Tuning a nanobody against the ribonuclease YoeB

The target was YoeB, a bacterial endoribonuclease known as the toxin of a toxin-antitoxin pair.

Target sequence: MAMKAAKKLADGMRGGKKMIFTEQAFDEYQYFLTQDPKTIKKINKLLKEVFRTPFEGTGKPELQAGLDGGWSRRIDSANRMIYFPEGNGDVTIAQLRYHYMKSMTS

Starting nanobody sequence: QVQLVESGGGLVQAEGSLRLSCLVSGDVVNVLAMGWYRQAPGKQREFVARIFDDGTVGYADSVRGRFTISKDNSKKTLYLQMGSLQPEDTAVYYCRLNSDDSYWGQGTQVTVSS

Predicted starting complex, target first:
């Protein structure tokens, strides 16, 4: 397949990449939906940014050495989004509640 | 404490397959994911694959579609099925729990001949 044709096919799809929630992250998302509508607005903004630009944006994106390709973004003083950009454009959302890395380092 | 023992490495011809195993012993706590890394001569250690507790997986681009990570909780064992092996996959392979950056086992050597 010619490189130009392959690029055109990819551009015609709506990215084809996926955002994947672990069970933990999905449960935490539901927690914020029901218990904290202000925080869910921030989470949704971060999810959109992470999906489009996983390494830059708001919330101080930061590579976490202990997570082997895991990144964090700040949701608020108590909560961090932990996510894993995959090489194929997919992003896995692993955690939304609390400071996972803070607990691991203490 | 926690011990990680890798096995299954060896010499294999290009396009061949190997299955690596990692036996996990001890009390494992506060682990987000388990995974495999590799280090080729003269290169930095690099991520290969990870698996979360719920079975969600992630792969480095260089191995996606060729390698499969899995686990068997009843045997406390992490696996890496490696297919379509190429000389560039030659490395020492390490298993790891994402809980302690300072702990690495001795690894298992995989050598892929052309």
């Amino acid at each position: 397949m010619a490189m130009k044709a392959a690029k055109k096919l990819a551009d015609g799809m709506r990215g084809g990449k996926k955002m994947i929630f672990t069970e933990q992250a999905f449960d935490e998302y539901q927690y914020f939906l029901t218990q904290d509508p202000k925080t869910i607005k921030k989470i949704n903004k971060l999810l959109k940014e992470v999906f489009r630009t996983p390494f830059e944006g708001t919330g101080k994106p930061e590579l976490q050495a202990g997570l082997d390709g895991g990144w964090s973004r700040r949701i608020d003083s108590a909560n961090r989004m932990i996510y894993f950009p995959e090489g194929n454009g997919d992003v896995t959302i692993a955690q939304l509640r609390y400071h996972y890395m803070k607990s691991m380092t203490s | 404490q926690v011990q990680l023992v890798e096995s299954g490495g060896g010499l294999v011809q290009a396009e061949g397959s190997l299955r690596l195993s990692c036996l996990v012993s001890g009390d494992v706590v506060n682990v987000l994911a388990m995974g495999w890394y590799r280090q080729a001569p003269g290169k930095q250690r690099e991520f290969v694959a990870r698996i979360f507790d719920d079975g969600t997986v992630g792969y480095a681009d260089s191995v996606r579609g060729r390698f499969t990570i899995s686990k068997d909780n009843s045997k406390k064992t992490l696996y890496l099925q490696m297919g379509s092996l190429q000389p560039e996959d030659t490395a020492v392979y390490y298993c790891r729990l994402n809980s302690d950056d300072s702990y690495w086992g001795q690894g298992t050597q995989v050598t892929v001949s052309s």

Residues were numbered sequentially along each chain, without an antibody numbering scheme. All structures and effects on binding came from computation, not experiment.

The target's site included a largely nonpolar strand surface of Ile82, Phe84, Thr92 and Ala94. Around it lay Thr22, the loop residues Leu67 and Tyr100, and the acidic Glu23, Asp68 and Glu86. The nanobody's Leu32 in CDR1 and Phe52 in CDR2 rested on the strands, while its Arg50 formed a salt bridge with target Glu86 and its Arg96 with target Asp68. Each mutant was compared with its parent, the best design up to that point.

The first mutant changed valine 31 to tyrosine, threonine 56 to serine and glycine 58 to aspartate, which was likely very detrimental to binding. No reliable complex emerged. In the parent, Val31 had no lasting contact, Thr56 lay against target Thr22, and Gly58 grazed target Glu86. An aspartate there might have been repelled by the glutamate, but the three effects could not be separated.

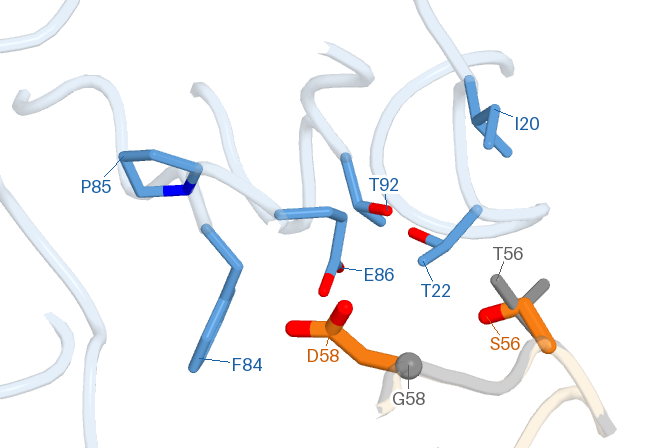
Positions 56 and 58 near target Thr22 and Glu86, overlaid on the parent's pose, with old side chains gray, new ones orange and target residues blue. Throughout, dashed lines are the polar contacts of just the one model drawn; the text goes by what most predictions agree on, which may be fewer bonds.

With leucine 32 changed to phenylalanine and serine 99 to glycine, predicted affinity declined. The ring kept the leucine's contacts with target Phe84, Ala94 and Tyr100 and also reached Leu67. In CDR3, the previously unengaged position 99 gained a backbone hydrogen bond to target Tyr100, but the nanobody's Asn98 lost its bond to the target's Leu67 backbone.

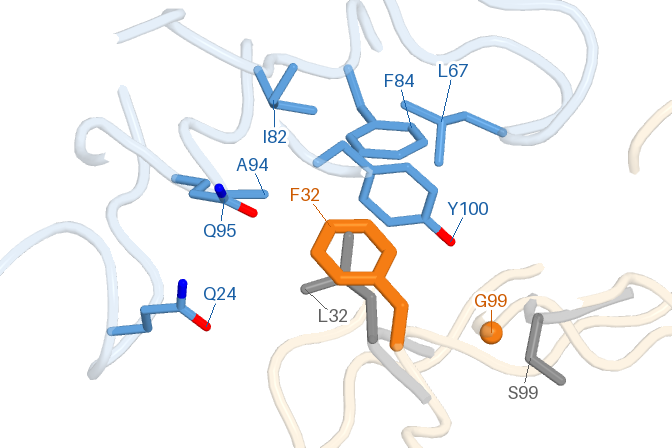
Leucine 32 to phenylalanine and serine 99 to glycine, with target Leu67, Phe84 and Tyr100.

Leucine 32 to phenylalanine alone likely made a much looser binder. The model could not place it with confidence, suggesting that the larger ring fitted poorly in this parent. The previous mutant differed only by Gly99, so that glycine apparently softened the damage, perhaps by letting CDR3 adjust.

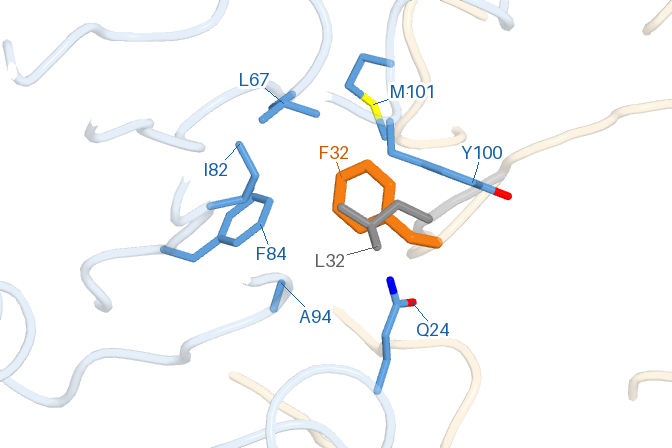
Leucine 32 to phenylalanine, with target Leu67, Phe84 and Ala94.

Changing phenylalanine 52 to alanine, aspartate 54 to proline and serine 99 to aspartate was likely very harmful to binding. The pose became uncertain. Phe52 had covered target Thr22, Phe84, Thr92 and Ala94, which a methyl group could hardly do, and Asp54 had hydrogen bonded to the backbone of target Glu23. Either loss could have mattered.

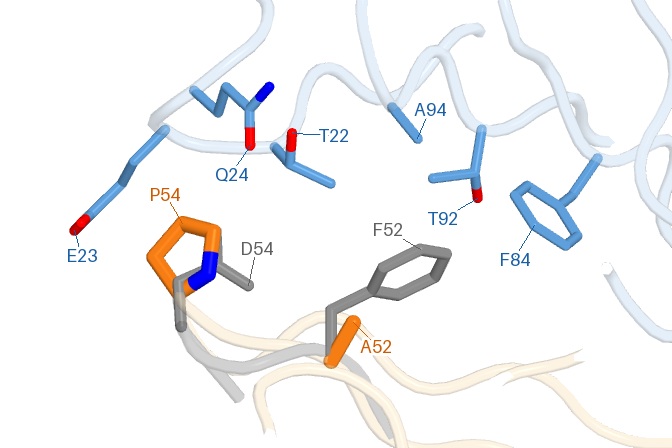
Phenylalanine 52 to alanine and aspartate 54 to proline, overlaid on the parent's pose near target Thr22, Glu23 and Phe84.

For the mutant with asparagine 30 changed to lysine, leucine 32 to valine and tyrosine 59 to histidine, predicted affinity fell steeply. No dependable pose was found. Asn30 and Tyr59 had only brushed target Met104 and Glu86, respectively, so a plausible but unproven cause was valine's shorter reach toward the strands.

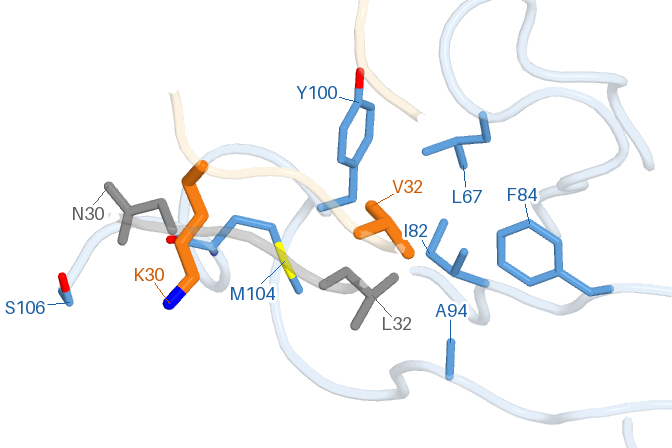
Leucine 32 to valine and asparagine 30 to lysine, with target Phe84, Ala94 and Met104.

Leucine 32 to threonine, aspartate 54 to asparagine and arginine 96 to leucine together likely made a far looser binder. Its placement was unresolved. The replacements put a small polar residue where leucine had met nonpolar surface and removed the charge that paired with target Asp68. Any relief of the repulsion between Asp54 and target Glu23 did not compensate.

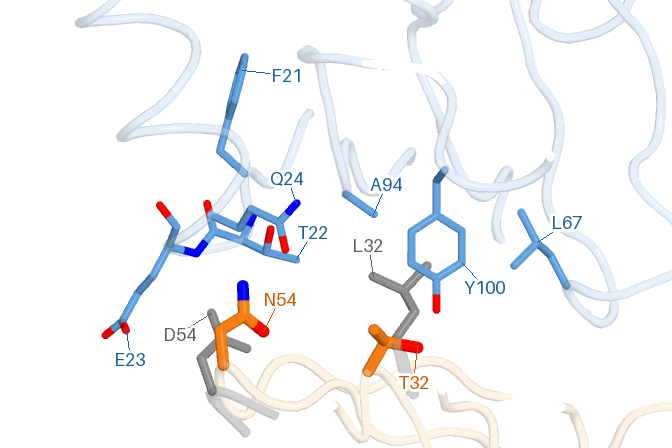
Leucine 32 to threonine and aspartate 54 to asparagine, overlaid on the parent's pose near target Glu23, Ala94 and Tyr100.

Changing alanine 33 to phenylalanine, valine 57 to threonine and serine 99 to glycine was likely beneficial for binding. None of the old residues had a steady contact. Phe33 now packed against target Leu67 and Phe84, while Leu32 gave up its former packing. The backbones of the nanobody's Gly99 and Asp100 hydrogen bonded to target Ser103, and Thr57 stayed out of contact. A ring suited these nonpolar neighbors, although the credit belonged to the set. This mutant became the parent.

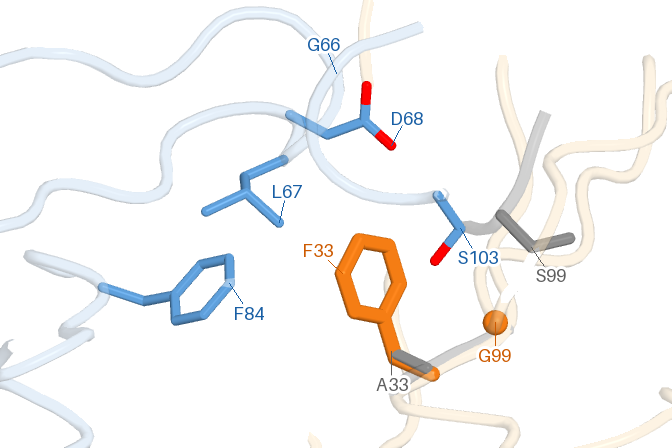
Alanine 33 to phenylalanine and serine 99 to glycine near target Leu67, Phe84 and Ser103, with the parent overlaid on the new pose.

With glycine 99 changed to histidine and aspartate 100 to glycine, predicted affinity held about steady. Both positions lost their bonds to target Ser103 and merely skimmed Met104, while the nanobody's Leu32 regained target Phe84 and its Asp61 met target Asn88. The Ser103 bonds therefore seemed dispensable, or at least replaceable. The parent was retained.

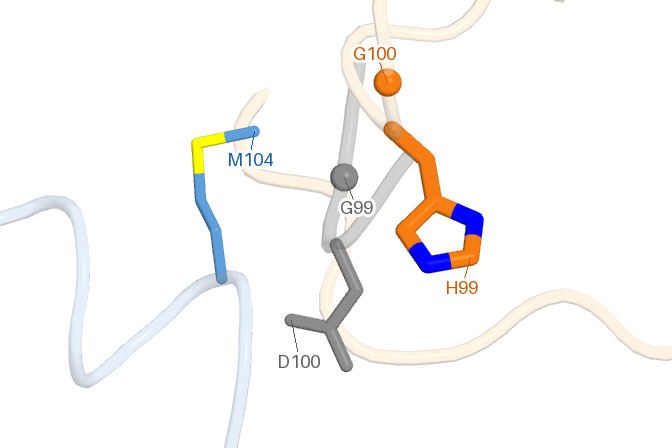
Glycine 99 to histidine and aspartate 100 to glycine near target Met104, with the parent overlaid on the new pose.

Phenylalanine 52 to threonine, arginine 96 to lysine and serine 102 to threonine likely gave a much looser binder. No convincing complex formed. Ser102 had been peripheral, so suspicion fell on the other two positions. Threonine lacked the ring that covered the strands, and lysine, though positive, might not have reproduced arginine's geometry at target Asp68.

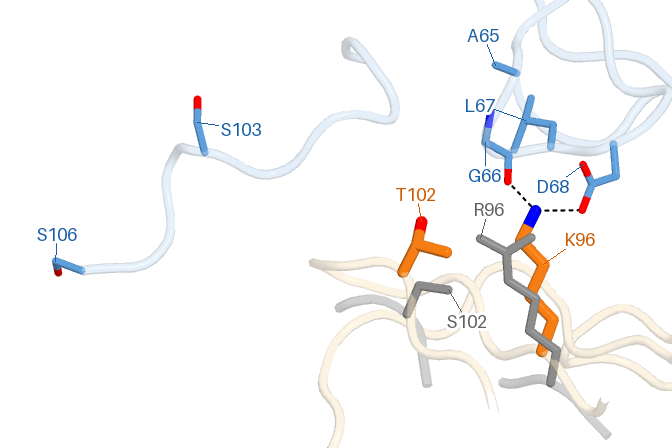
Arginine 96 to lysine and serine 102 to threonine, with target Asp68 and Ser103.

Leucine 32 to phenylalanine, made in the current parent, was likely favorable for binding. Here the leucine had hardly reached target Leu67, whereas the ring packed against Leu67, Ile82 and Ala94. The nanobody's Arg96 gained a hydrogen bond to the backbone of target Gly66, and the CDR3 bonds to target Ser103 disappeared. The same replacement had been damaging in the starting design, so its value depended on context, perhaps on Phe33 having shifted where position 32 sat. It was carried forward.

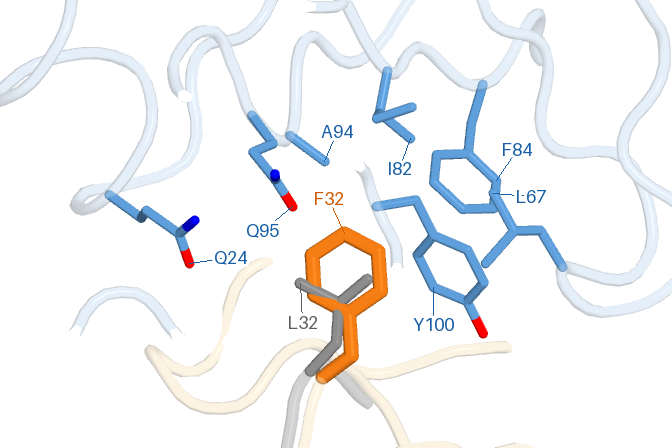
Leucine 32 to phenylalanine, with target Leu67, Ile82 and Ala94.

For phenylalanine 33 to isoleucine, predicted affinity dropped sharply. Isoleucine still touched target Phe84 but no longer Leu67, and a new hydrogen bond from the nanobody's Arg50 to the backbone of target Asp68 did not make up for it. Being hydrophobic was apparently insufficient without the ring's span.

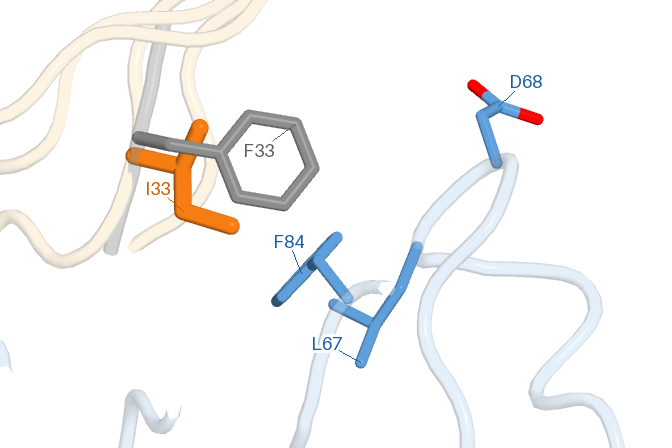
Phenylalanine 33 to isoleucine, with target Leu67, Asp68 and Phe84.

Phenylalanine 32 to leucine with phenylalanine 33 to glycine likely made a looser binder. Position 33 lost contact and the pose shifted, leaving Leu32 against target Leu67, Phe84 and Tyr100 but away from Ile82 and Ala94. The nanobody's Arg50 and Gly99 found new bonds to the target backbone, while its Asn98 lost one. This rearrangement may explain why removing both rings cost less than the isoleucine had.

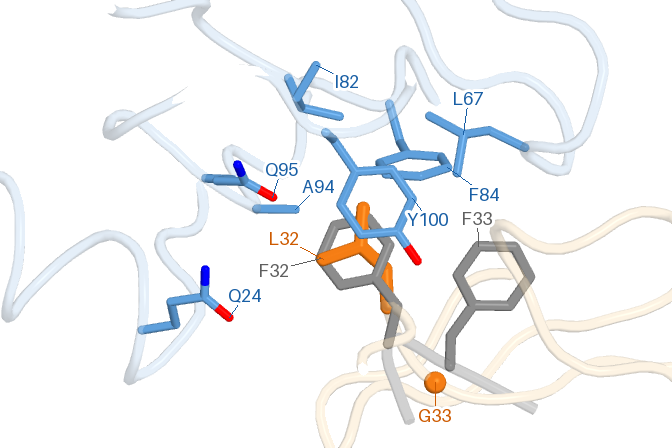
Phenylalanine 32 to leucine and phenylalanine 33 to glycine, with target Leu67, Ile82 and Phe84.

Changing asparagine 30 to glycine and phenylalanine 33 to tyrosine was likely helpful to binding. Tyr33 preserved the packing on target Leu67 and Phe84 and added hydrogen bonds to the Leu67 backbone and to Asp68, although the nanobody's Asp61 lost a bond to target Asn88. Position 30 had no steady contact either way. The hydroxyl, well placed where nonpolar surface met a polar loop, was the likelier cause, but it was not tested alone. Both replacements entered the parent.

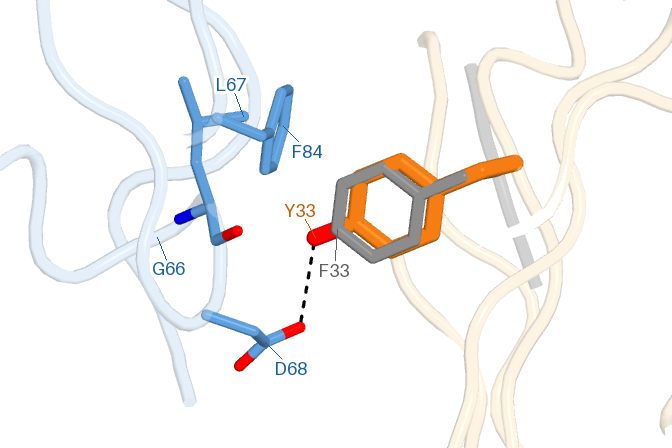
Phenylalanine 33 to tyrosine, with target Leu67, Asp68 and Phe84.

With tyrosine 33 returned to phenylalanine and arginine 50 changed to lysine, predicted affinity declined greatly. The model settled on no trustworthy pose. Phe33 had served in earlier parents, which cast suspicion on the lysine. Arginine's flat guanidinium group may have been better able to lie on target Phe84 while pairing with Glu86.

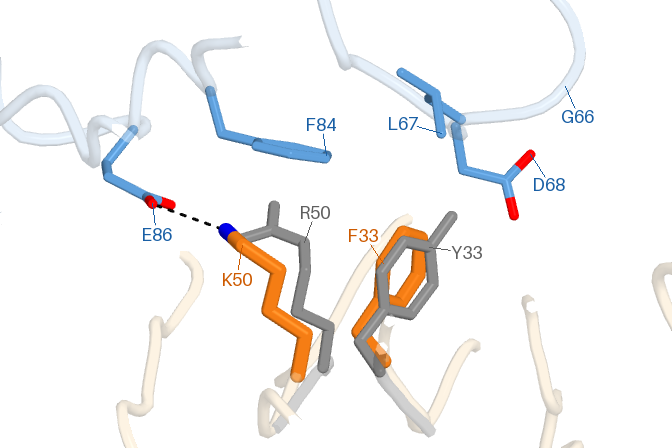
Tyrosine 33 to phenylalanine and arginine 50 to lysine, with target Asp68, Phe84 and Glu86.

Tyrosine 33 to glycine with aspartate 100 to arginine likely made a far looser binder. Its position on the target was uncertain. Glycine removed both the ring and the hydroxyl, and arginine put a positive charge where aspartate had lightly touched target Lys102. Both were plausible liabilities.

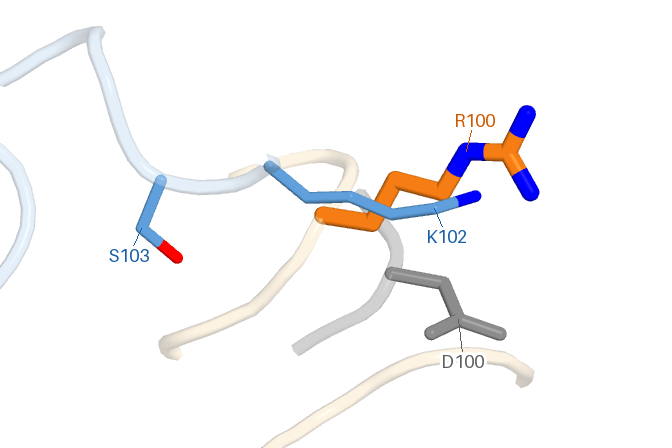
Aspartate 100 to arginine, overlaid on the parent's pose near target Lys102 and Ser103.

Phenylalanine 52 to leucine was likely highly detrimental to binding. Even this fairly conservative replacement left no credible pose. It isolated a position previously changed only alongside others, and suggested that target Thr22, Phe84, Thr92 and Ala94 called for a broad, flat ring.

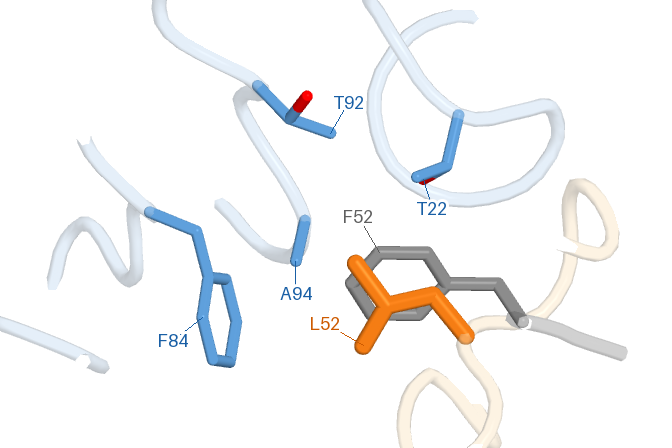
Phenylalanine 52 to leucine, with target Thr22, Phe84, Thr92 and Ala94.

For aspartate 100 to tryptophan, predicted affinity fell markedly. Like the aspartate, the tryptophan only grazed target Lys102; it also brushed target Met101, against which the nanobody's Phe32 now packed. These contacts did not explain the loss. Glycine had been tolerated here in an earlier double mutant, so bulk may have mattered more than the missing charge.

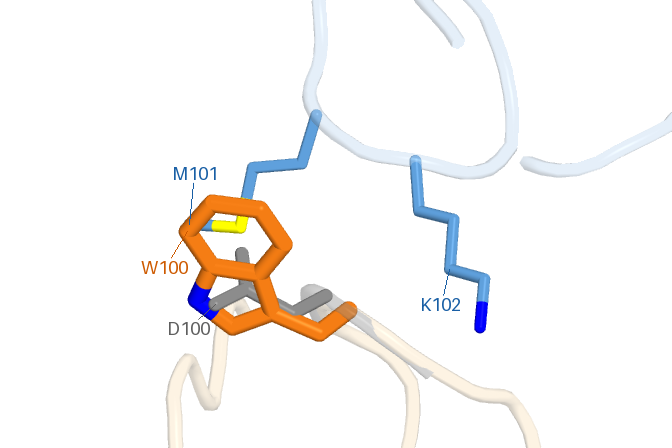
Aspartate 100 to tryptophan, with target Met101 and Lys102.

Aspartate 54 to tyrosine with arginine 96 to histidine likely produced a much looser binder. Tyr54 lay against target Glu23 without the like-charge repulsion, but lost the hydrogen bond to its backbone and the contact with Thr22. The shorter, mostly neutral His96 scarcely reached target Asp68, and the salt bridge was gone. Either replacement could have been responsible.

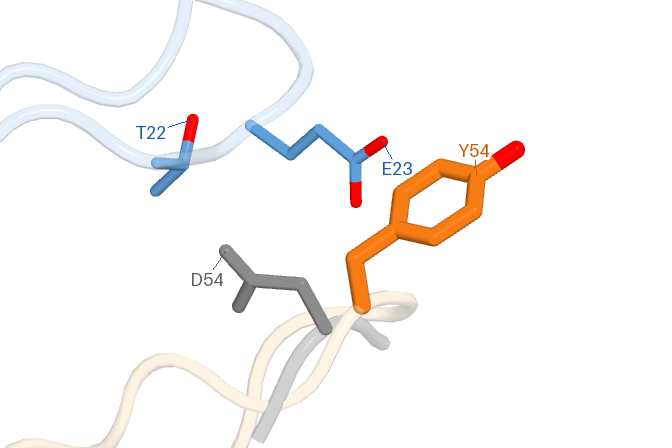
Aspartate 54 to tyrosine, with target Thr22 and Glu23.

Arginine 50 to tyrosine was likely very unfavorable for binding. No secure pose remained. A ring could in principle have packed on target Phe84, but it could not form the salt bridge with Glu86, and it may also have crowded the interface.

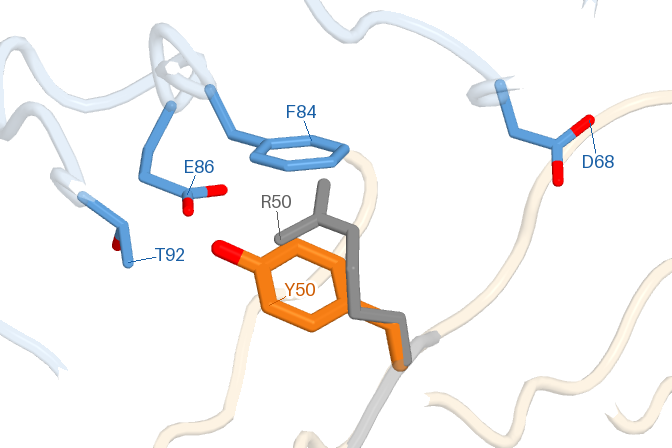
Arginine 50 to tyrosine, overlaid on the parent's pose near target Phe84 and Glu86.

The best design carried Gly30, Phe32, Tyr33, Thr57 and Gly99. It was predicted to bind far better than the starting nanobody, with a confidently modelled interface.

Final sequence: QVQLVESGGGLVQAEGSLRLSCLVSGDVVGVFYMGWYRQAPGKQREFVARIFDDGTTGYADSVRGRFTISKDNSKKTLYLQMGSLQPEDTAVYYCRLNGDDSYWGQGTQVTVSS

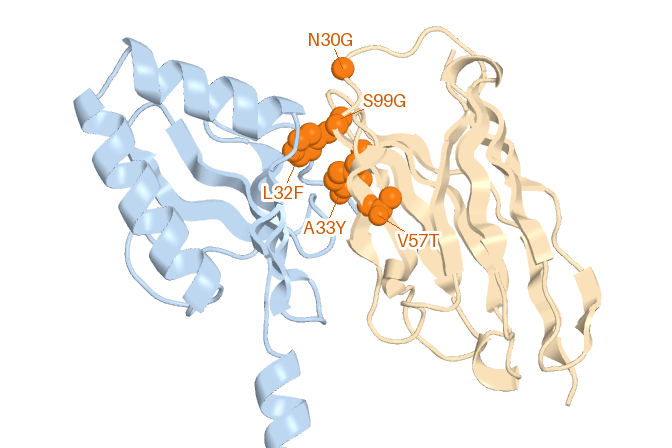
The final complex, with the target pale blue, the nanobody pale orange and the side chains that differ from the start as orange spheres.

Overall, the predictions favored aromatic rings over the target's nonpolar surface, flanked by arginines facing its acids. The nanobody's Phe52 covered target Thr22, Phe84, Thr92 and Ala94. Position 33 did best with tyrosine, spanning target Leu67 and Phe84 and hydrogen bonding to the Leu67 backbone and Asp68. Phenylalanine at 32 reached target Leu67, Ile82, Ala94 and Tyr100, but helped only after positions 33, 57 and 99 had changed.

The predictions also favored keeping the nanobody's Arg50 opposite target Glu86, its Arg96 opposite target Asp68 and its Asp54 at the backbone of target Glu23, though the last two were never replaced alone. They argued against trading the rings at 33 and 52 for aliphatic or small side chains, assuming that lysine could stand in for arginine, and adding bulk at the nanobody's position 100.